The binder covers a patch of Hfq, the RNA chaperone, here from a Rhodobiaceae bacterium, where a helix runs into a short loop beside two strands and the C-terminus.

The target sequence is: MLDNSLENISKLNESDFIDSLINEARLVTIFLVSGIKLEGIITSFDLSTITLRGSNNNIQLVYKHAISTILPV

The starting antibody Fv is: VH: EVQLVESGGGLVQPGGSLRLSCAASGFTFSNYVMHWVRQAPGKGLEWVASILAKVGQTYYADSVKGRFTISADTSKNTAYLQMNSLRAEDTAVYYCARGGDYPEARNGLDYWGQGTLVTVSS VL: DIQMTQSPSSLSASVGDRVTITCRASQSEVKYVAWYQQKPGKAPKLLIYSTDKLQSGVPSRFSGSRSGTDFTLTISSLQPEDFATYYCQQAHRGIRTFGQGTKVEIK

Here is the predicted structure of the unmutated complex.
């Protein structure tokens, strides 16, 4: 029960953070663990992925396990 | 210093058109969501439209969809609001405002221009 | 479509009073609001962002909070310069909605 409670709190905080970026249409830089940087706005997400709209209307599905950092610009 | 200066307001007849400008300085314009917010005389604030120039994403209030178009020219650090098919209820002071730029996700409009008056009447 | 119902529409209070203004969101998806102060003839000024974060330069007598779908702006000790109209605002998927406003008058 304790591990489930901590996992649920962590997912709520992550969800709230990403939701606020979507709601504000905030530009972000996403750093991948590979060292690649992506830039755009997050348009949606689920438990495993986020959808990123970049420059030139590029749309990318980004797997959360590949993400090091999401940085609001 | 962040500055936002609106221009282009004036008197126009119903059915007419106007283009508002918001000249921005003191920040990296294309990285920020720019907003138009209007206020009819003696009334409250109404959000109208916004744009993030870096990715070209736009958003509109239902009351203006199909009639107003927000755009930006990053070479001039300027946002525009093209207003077509104007109605008497579009009469308002139009403010340009900027979304916040803090390290955490912020939802406030932290800088506002002085406003430009649009009057739609016969 | 999200509505922000602000109450009261106006109030009168004395210097030193605790003033409370409430916005009710029509949907539970609204988790964060901003609060603005507007004086006659001036553009609005951001007071509170992210429900309870104080904007730089804003006096600490202003605070914000949430209980369910109710969001509250509190002025702990009203000052003469706090005569103004106050607005709440939410954003959801890029769409912004303001409350109708609360006019605060000093007795």
């Amino acid at each position: 029960m304790l591990d489930n409670s901590l996992e649920n709190i962590s997912k709520l905080n992550e969800s709230d953070f990403i939701d606020s970026l979507i709601n504000e249409a905030r530009l972000v830089t996403i750093f991948l663990v590979s060292g690649i940087k992506l830039e755009g706005i997050i348009t949606s997400f689920d438990l495993s992925t986020i959808t990123l709209r970049g420059s030139n209307n590029n749309i990318q599905l980004v797997y959360k396990h590949a993400i090091s950092t999401i940085l609001p610009v | 210093e962040v500055q936002l200066v609106e221009s282009g307001g004036g008197l126009v007849q119903p059915g007419g058109s106007l283009r508002l400008s918001c000249a921005a300085s003191g920040f990296t314009f294309s990285n920020y969501v720019m907003h138009w917010v209007r206020q009819a005389p003696g009334k409250g604030l109404e959000w109208v439209a916004s744009i993030l120039a870096k990715v070209g994403q736009t958003y509109y209030a239902d009351s203006v969809k199909g009639r107003f178009t927000i755009s930006a020219d990053t070479s001039k650090n300027t946002a525009y609001l093209q207003m077509n098919s104007l109605r008497a209820e579009d009469t308002a002071v139009y403010y340009c405002a900027r979304g916040g730029d803090y390290p955490e996700a912020r939802n406030g409009l932290d800088y506002w221009g002085q406003g430009t008056l649009v009057t739609v009447s016969s | 479509d999200i509505q922000m119902t602000q109450s009261p529409s106006s109030l009168s209070a004395s210097v030193g009073d605790r003033v409370t203004i409430t916005c009710r969101a029509s949907q539970s998806e609204v988790k964060y609001v901003a609060w603005y102060q507007q004086k006659p003839g001036k553009a609005p000024k951001l007071l509170i962002y992210s429900t309870d974060k104080l904007q730089s330069g804003v006096p600490s007598r202003f605070s914000g909070s949430r209980s369910g779908t109710d969001f509250t702006l509190t002025i702990s000790s009203l000052q003469p310069e706090d005569f103004a109209t106050y607005y709440c605002q939410q954003a959801h998927r890029g769409i912004r909605t303001f409350g109708q406003g609360t006019k605060v008058e000093i007795k």

Every structure and outcome here is a computer's prediction, with no bench measurement behind it. Binder residues carry HC or LC for heavy or light chain and are numbered sequentially along each; unprefixed residues belong to Hfq. Each design is built on the best so far, the incumbent, and its mutations are kept only if it displaces that incumbent.

The first design combines HC Q57N and HC G99P. In CDR-H2, HC Gln57 lies against Ile41 and hydrogen-bonds to Arg53; in CDR-H3, HC Gly99 has no lasting contact. The pair scores far above the start and becomes the incumbent. HC Asn57 rests against both Ile41 and Arg53. The proline makes no lasting contact, but the backbones of HC Pro103 and HC Arg106 now hydrogen-bond to Arg26 and Glu24, while LC Arg96 loses its Glu24 salt bridge. Proline may favorably restrain the loop, though neither mutation is tested alone.

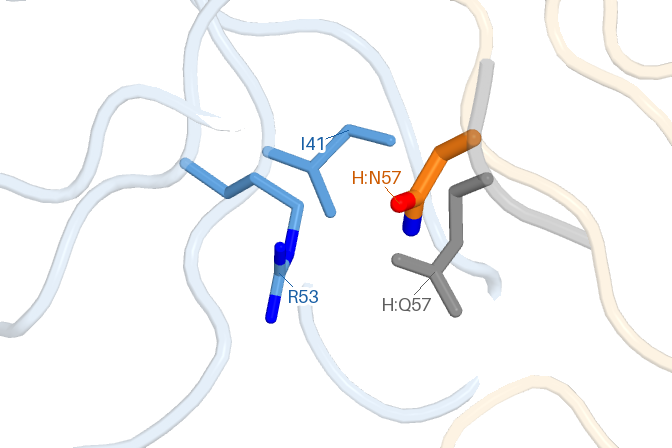
HC Q57N beside Ile41 and Arg53, with the old side chain gray, the new orange and target residues blue. The close-ups each come from a single predicted structure, whose polar contacts are dashed; some don't hold up in repeat predictions, and the text doesn't count them.

HC Y102F alters a CDR-H3 tyrosine that grazes Arg26, and LC G94R a CDR-L3 glycine bonded backbone to backbone with Asn23. Together they are predicted to be harmless, and the incumbent stays. The phenylalanine nestles among Phe17, Leu21, Arg26 and Pro72, and the arginine keeps the Asn23 bond while reaching Ile22 and Ala25. Losing the two recently gained CDR-H3 hydrogen bonds may offset this.

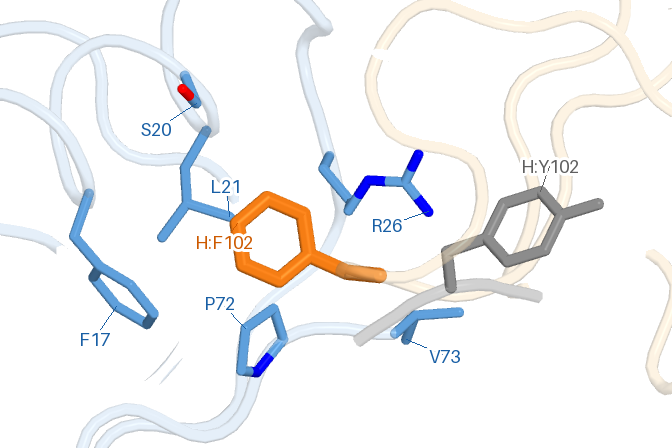
HC Y102F with Phe17, Leu21, Arg26 and Pro72, the old binder overlaid on the new pose.

Next come HC V33H and HC R106H. The CDR-H1 valine sits on Ala25, while the arginine leans on Arg26 and hydrogen-bonds with Glu24 and Val73. This design scores below the incumbent. HC His33 adds a bond to the Ala25 backbone, but HC His106 only brushes Glu24, so the arginine's reach may be worth its proximity to another positive charge.

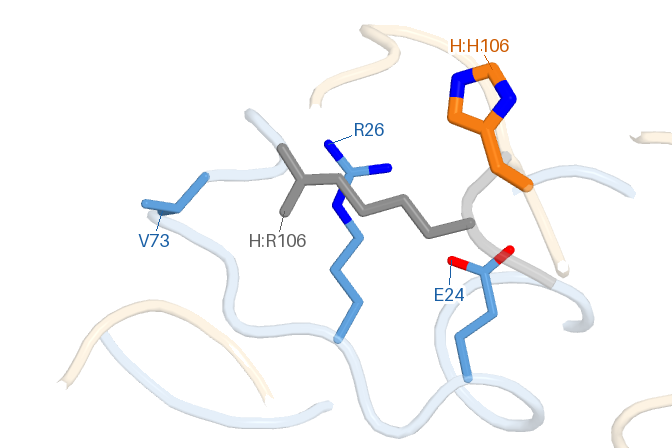
HC R106H with Glu24, Arg26 and Val73.

HC V33F enlarges the valine on Ala25, and HC Y102I replaces the ring skimming Arg26. They are predicted to impair binding severely. No reliable pose emerges, so crowding at Ala25 and loss of the ring are only candidate explanations.

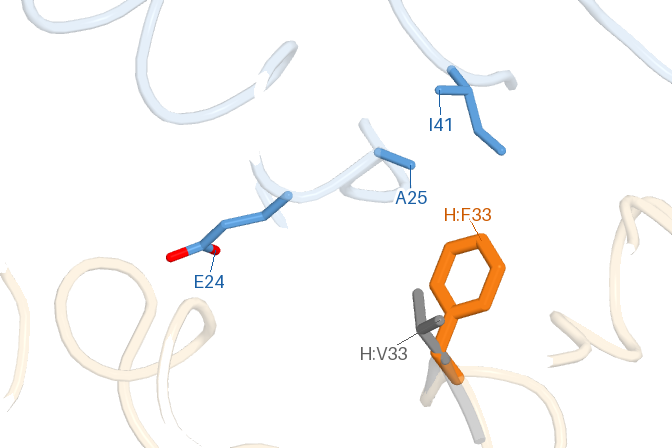
HC V33F with Glu24, Ala25 and Ile41.

HC Y32F in CDR-H1 and HC D110L in CDR-H3 change two residues with no consistent hold on Hfq. The combination is predicted to be helpful, and both join the incumbent. HC Phe32 meets Val73, HC Tyr102 settles against Arg26 and Pro72, and HC Gly100 replaces HC Pro103 in making a backbone bond to Arg26. HC Leu110 stays off the target. Shedding a hydroxyl and a charge may let the loops seat better around the C-terminus.

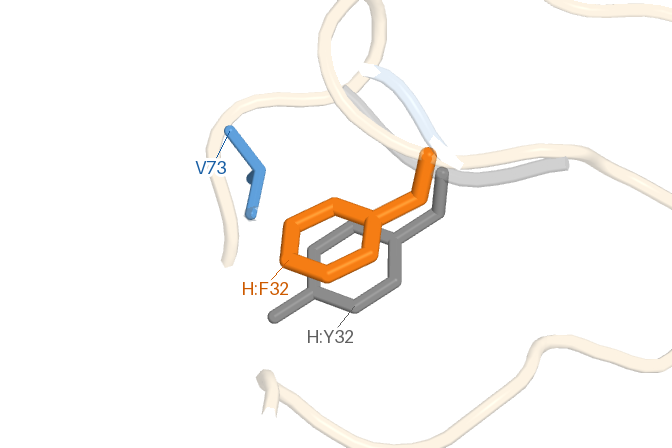
HC Y32F with Val73.

HC G100Q and HC N107K replace the glycine bonded to Arg26 and an asparagine glancing off Glu24. The result scores far below the incumbent. The glutamine loses the backbone bond, and the lysine lands against Arg26. Either a disturbed loop or repulsion between like charges could be responsible.

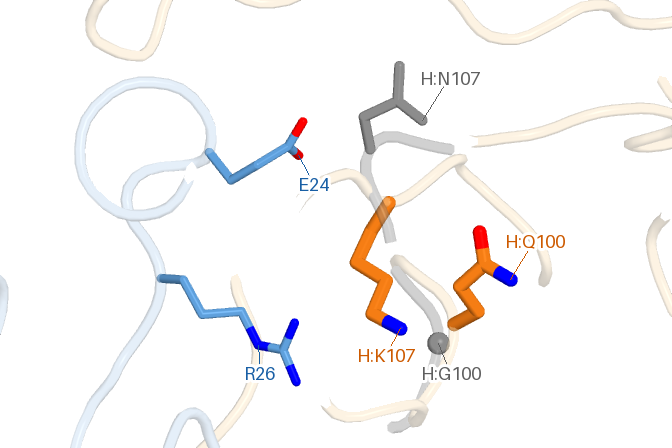
HC N107K and HC G100Q with Glu24 and Arg26, the old binder overlaid on the new pose.

HC V33T revisits the valine on Ala25, while LC Y32T removes a CDR-L1 tyrosine that touches and hydrogen-bonds to Asp16. This design ties with the incumbent. HC Thr33, shaped much like valine, still covers Ala25. LC Thr32 lets go of Asp16, suggesting that contact is dispensable, although a new bond from HC Arg106 to Ser20 may compensate.

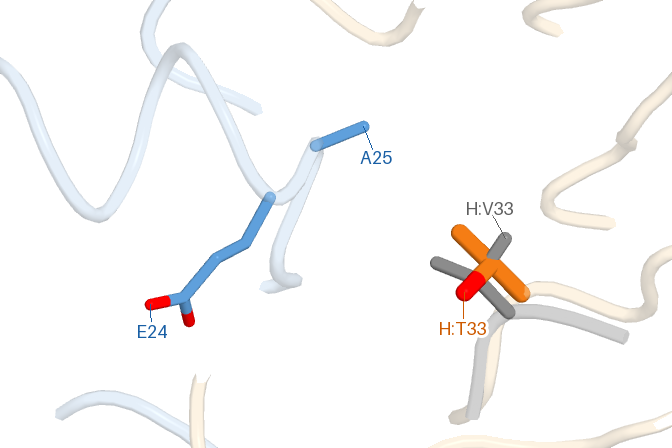
HC V33T with Glu24 and Ala25.

HC Y59I changes a CDR-H2 ring lying on Ala25, and HC G100W changes the glycine holding Arg26. The pair is predicted to be very harmful. The complex is too uncertain to read contacts from, but both designs replacing this glycine fare badly, hinting that the loop needs its small size or flexibility.

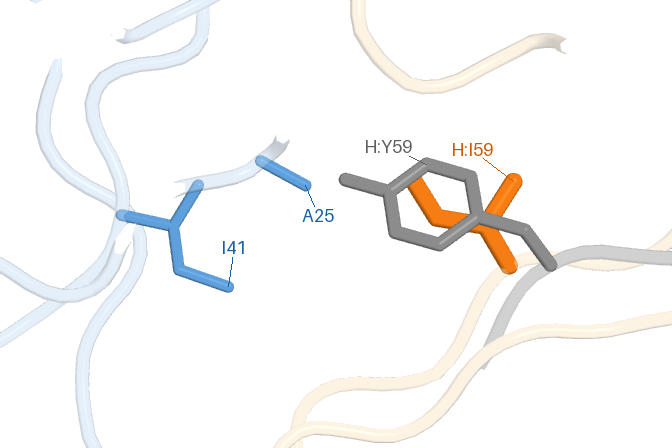
HC Y59I with Ala25 and Ile41.

HC K54D and HC V55W are neighbors in CDR-H2. The lysine touches Leu27 and forms a salt bridge with Glu39; the valine fits against Gly40, Ile41, Arg53 and Gly54. The mutations are predicted to impair binding greatly. The aspartate loses contact, as one might expect of an acid near Glu39, and the tryptophan trades Ile41 and Arg53 for Leu27, Glu39 and Ser55. Charge reversal is a plausible cause, though bulk may contribute.

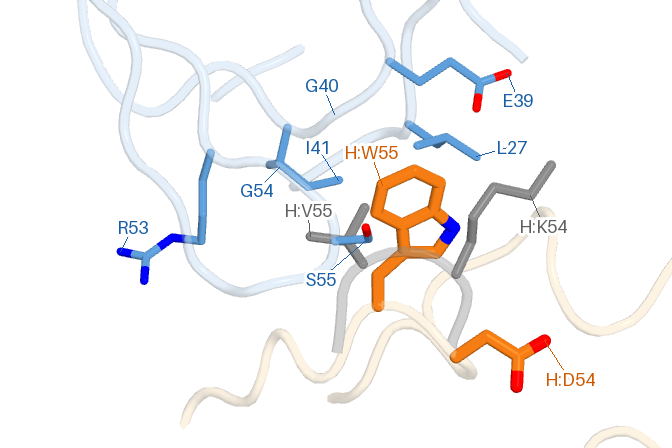
HC V55W and HC K54D with Leu27, Glu39, Ile41 and Arg53.

HC N57L swaps the asparagine on Ile41 and Arg53, and LC H92N a CDR-L3 histidine at the fringe of Asn23. This scores below the incumbent. Both new residues keep the old partners, so their own contacts do not explain the drop. Losses elsewhere, including HC Phe32 on Val73 and HC Val55 on Gly40, suggest a shift in seating.

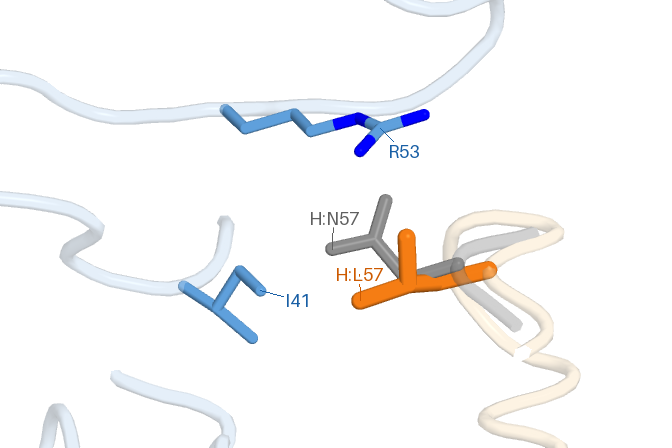
HC N57L with Ile41 and Arg53.

HC V55L lengthens the valine on the strands around Ile41, and LC R96L removes an arginine just within reach of Glu24. Predicted binding is essentially unchanged. HC Leu55 keeps Gly40, Ile41 and Gly54 and adds Leu27 and Ser55, while LC Leu96 is out of contact. The strand surface apparently accepts a somewhat larger aliphatic group.

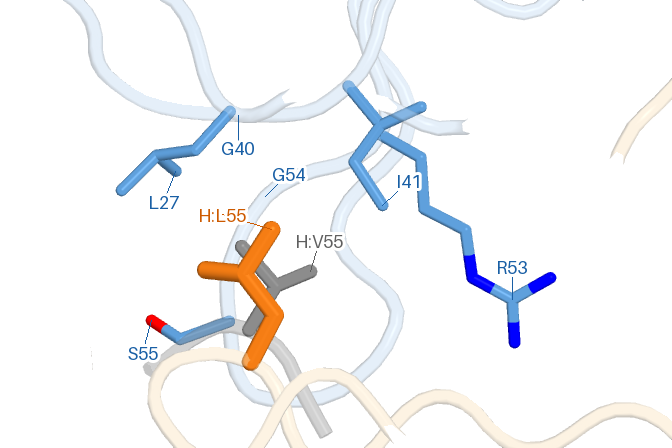
HC V55L with Leu27, Gly40, Ile41, Gly54 and Ser55.

HC Y102F returns, paired with LC A91D. The tyrosine now lies on Arg26, Pro72 and Val73, and the alanine scarcely meets Asn23. The design scores level with the incumbent. Phenylalanine keeps those partners and adds Phe17, and the aspartate rests on Asn23. The tyrosine hydroxyl seems unnecessary in this partly hydrophobic spot.

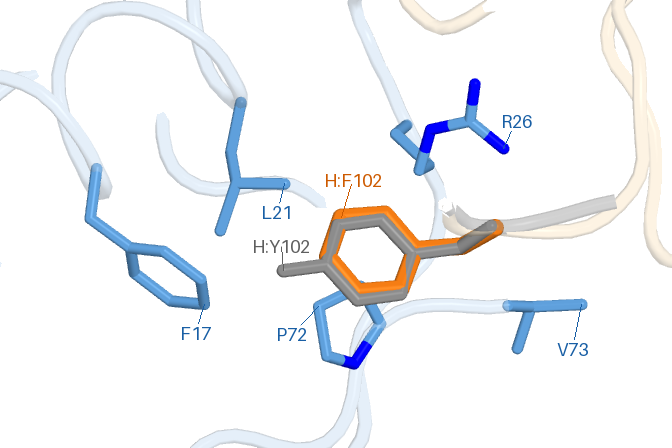
HC Y102F with Phe17, Arg26, Pro72 and Val73.

HC N31Q extends a CDR-H1 asparagine touching Leu27 and Val73, while LC Y32H replaces the tyrosine on Asp16. These are predicted to be harmless, without gain. The glutamine retains only Leu27, and the histidine still hydrogen-bonds to Asp16, so both sites appear forgiving.

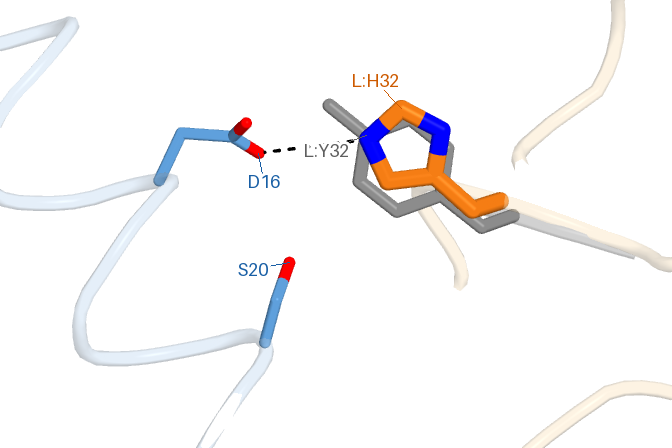
LC Y32H with Asp16 and Ser20.

HC N31V alters the same asparagine between Leu27 and Val73, and LC H92Q the histidine skirting Asn23. The design comes out about even with the incumbent. Valine keeps both hydrophobic partners and glutamine remains marginal, suggesting that HC position 31 needs no amide.

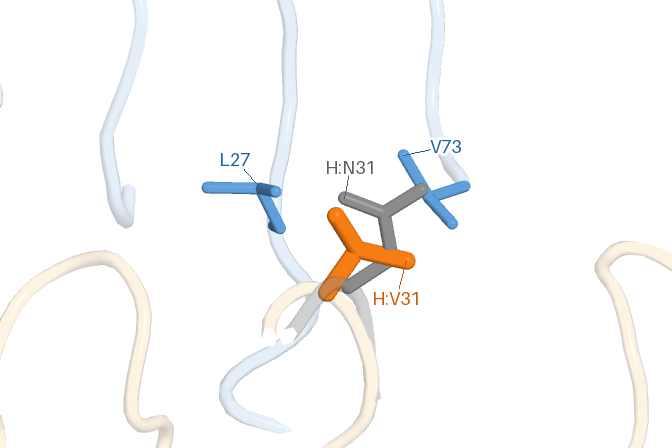
HC N31V with Leu27 and Val73.

HC P99L replaces the proline, now lightly touching Arg26, and HC Y102F the tyrosine on Arg26, Pro72 and Val73. They are predicted neither to improve nor to impair binding. The leucine only brushes Glu24 and Arg26, while the phenylalanine adds Phe17 and Leu21. Proline's rigidity thus looks inessential; any benefit at HC position 99 may come simply from replacing glycine.

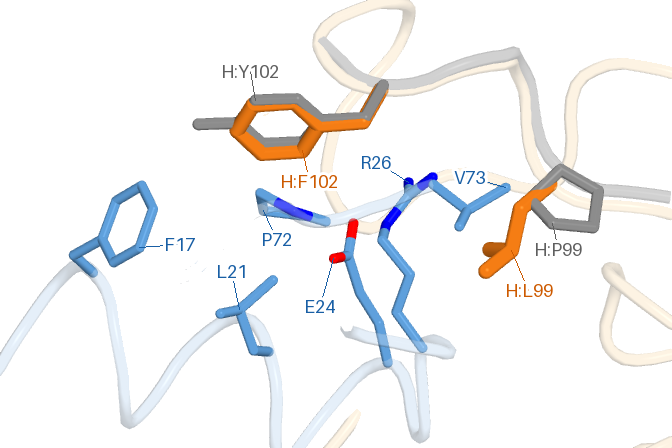
HC Y102F and HC P99L with Phe17, Leu21, Glu24, Arg26 and Pro72.

HC Y102L takes the ring away from Arg26, Pro72 and Val73, and LC H92L changes the histidine near Asn23. This scores far below the incumbent, with no trustworthy placement on Hfq. Since the histidine made so little contact, the missing ring is the likelier cause.

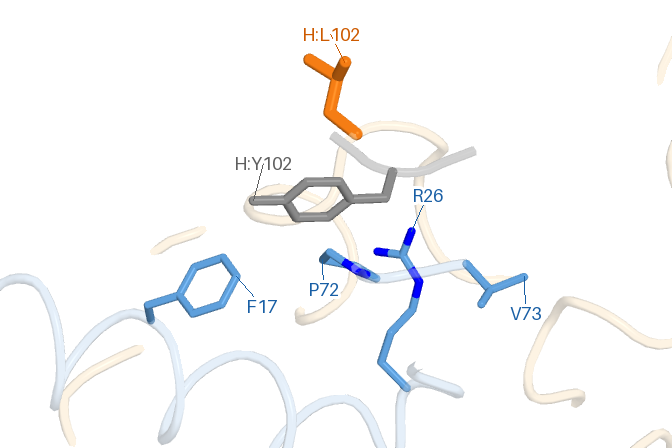
HC Y102L with Phe17, Arg26, Pro72 and Val73.

HC Y102K puts a charge in place of that ring, and LC G94I adds a branched side chain where the backbone bonds to Asn23. The pair is predicted to be strongly harmful, and the pose is again unresolved. Lysine could repel Arg26, and isoleucine might strain a backbone that accommodated arginine.

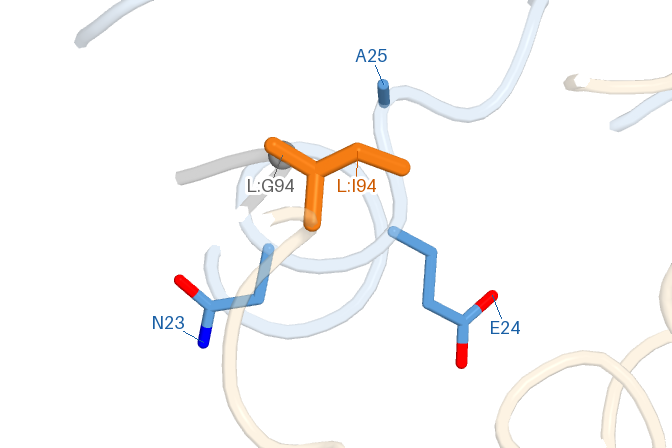
LC G94I with Asn23, Glu24 and Ala25.

The best design overall is the fifth, carrying HC Y32F, HC Q57N, HC G99P and HC D110L. It scores far above the start, with a confidently predicted interface.

Its sequence is: VH: EVQLVESGGGLVQPGGSLRLSCAASGFTFSNFVMHWVRQAPGKGLEWVASILAKVGNTYYADSVKGRFTISADTSKNTAYLQMNSLRAEDTAVYYCARPGDYPEARNGLLYWGQGTLVTVSS VL: DIQMTQSPSSLSASVGDRVTITCRASQSEVKYVAWYQQKPGKAPKLLIYSTDKLQSGVPSRFSGSRSGTDFTLTISSLQPEDFATYYCQQAHRGIRTFGQGTKVEIK

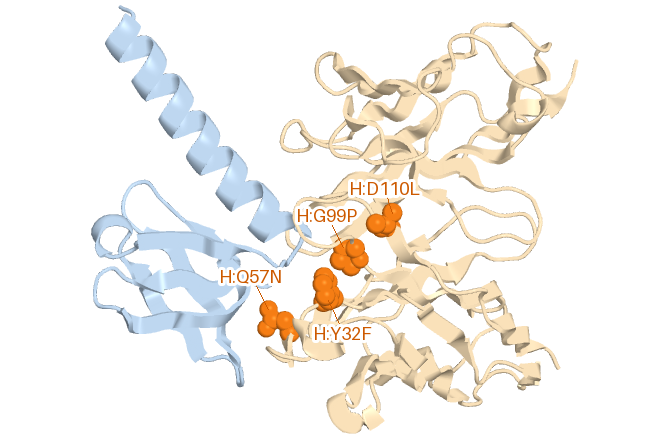
The whole final complex, with Hfq pale blue, the binder pale orange and side chains that differ from the start as orange spheres.

The predictions favor a binder whose heavy chain surrounds the Ala25 to Leu27 loop. Toward the C-terminus, they favor an aromatic ring at HC 102 against Arg26 and Pro72, glycine at HC 100 for its backbone bond to Arg26, and arginine at HC 106, which ends up salt-bridged to Glu24. Over the strands, they favor lysine at HC 54 facing Glu39 and valine or leucine at HC 55. Ala25 is covered by a small branched residue at HC 33 and tyrosine at HC 59. The gains come in pairs: HC Asn57 with HC Pro99, and HC Phe32 with HC Leu110. The light chain holds Asn23 through the backbones of LC Arg93 and LC Gly94, while LC 32 and HC 31 tolerate variety.

Because every mutation has a partner, the warnings are inferences. The predictions disfavor nonaromatic residues at HC 102, side chains at HC 100, rings at HC 33 or HC 55, an acid facing Glu39, and added positive charge beside Arg26.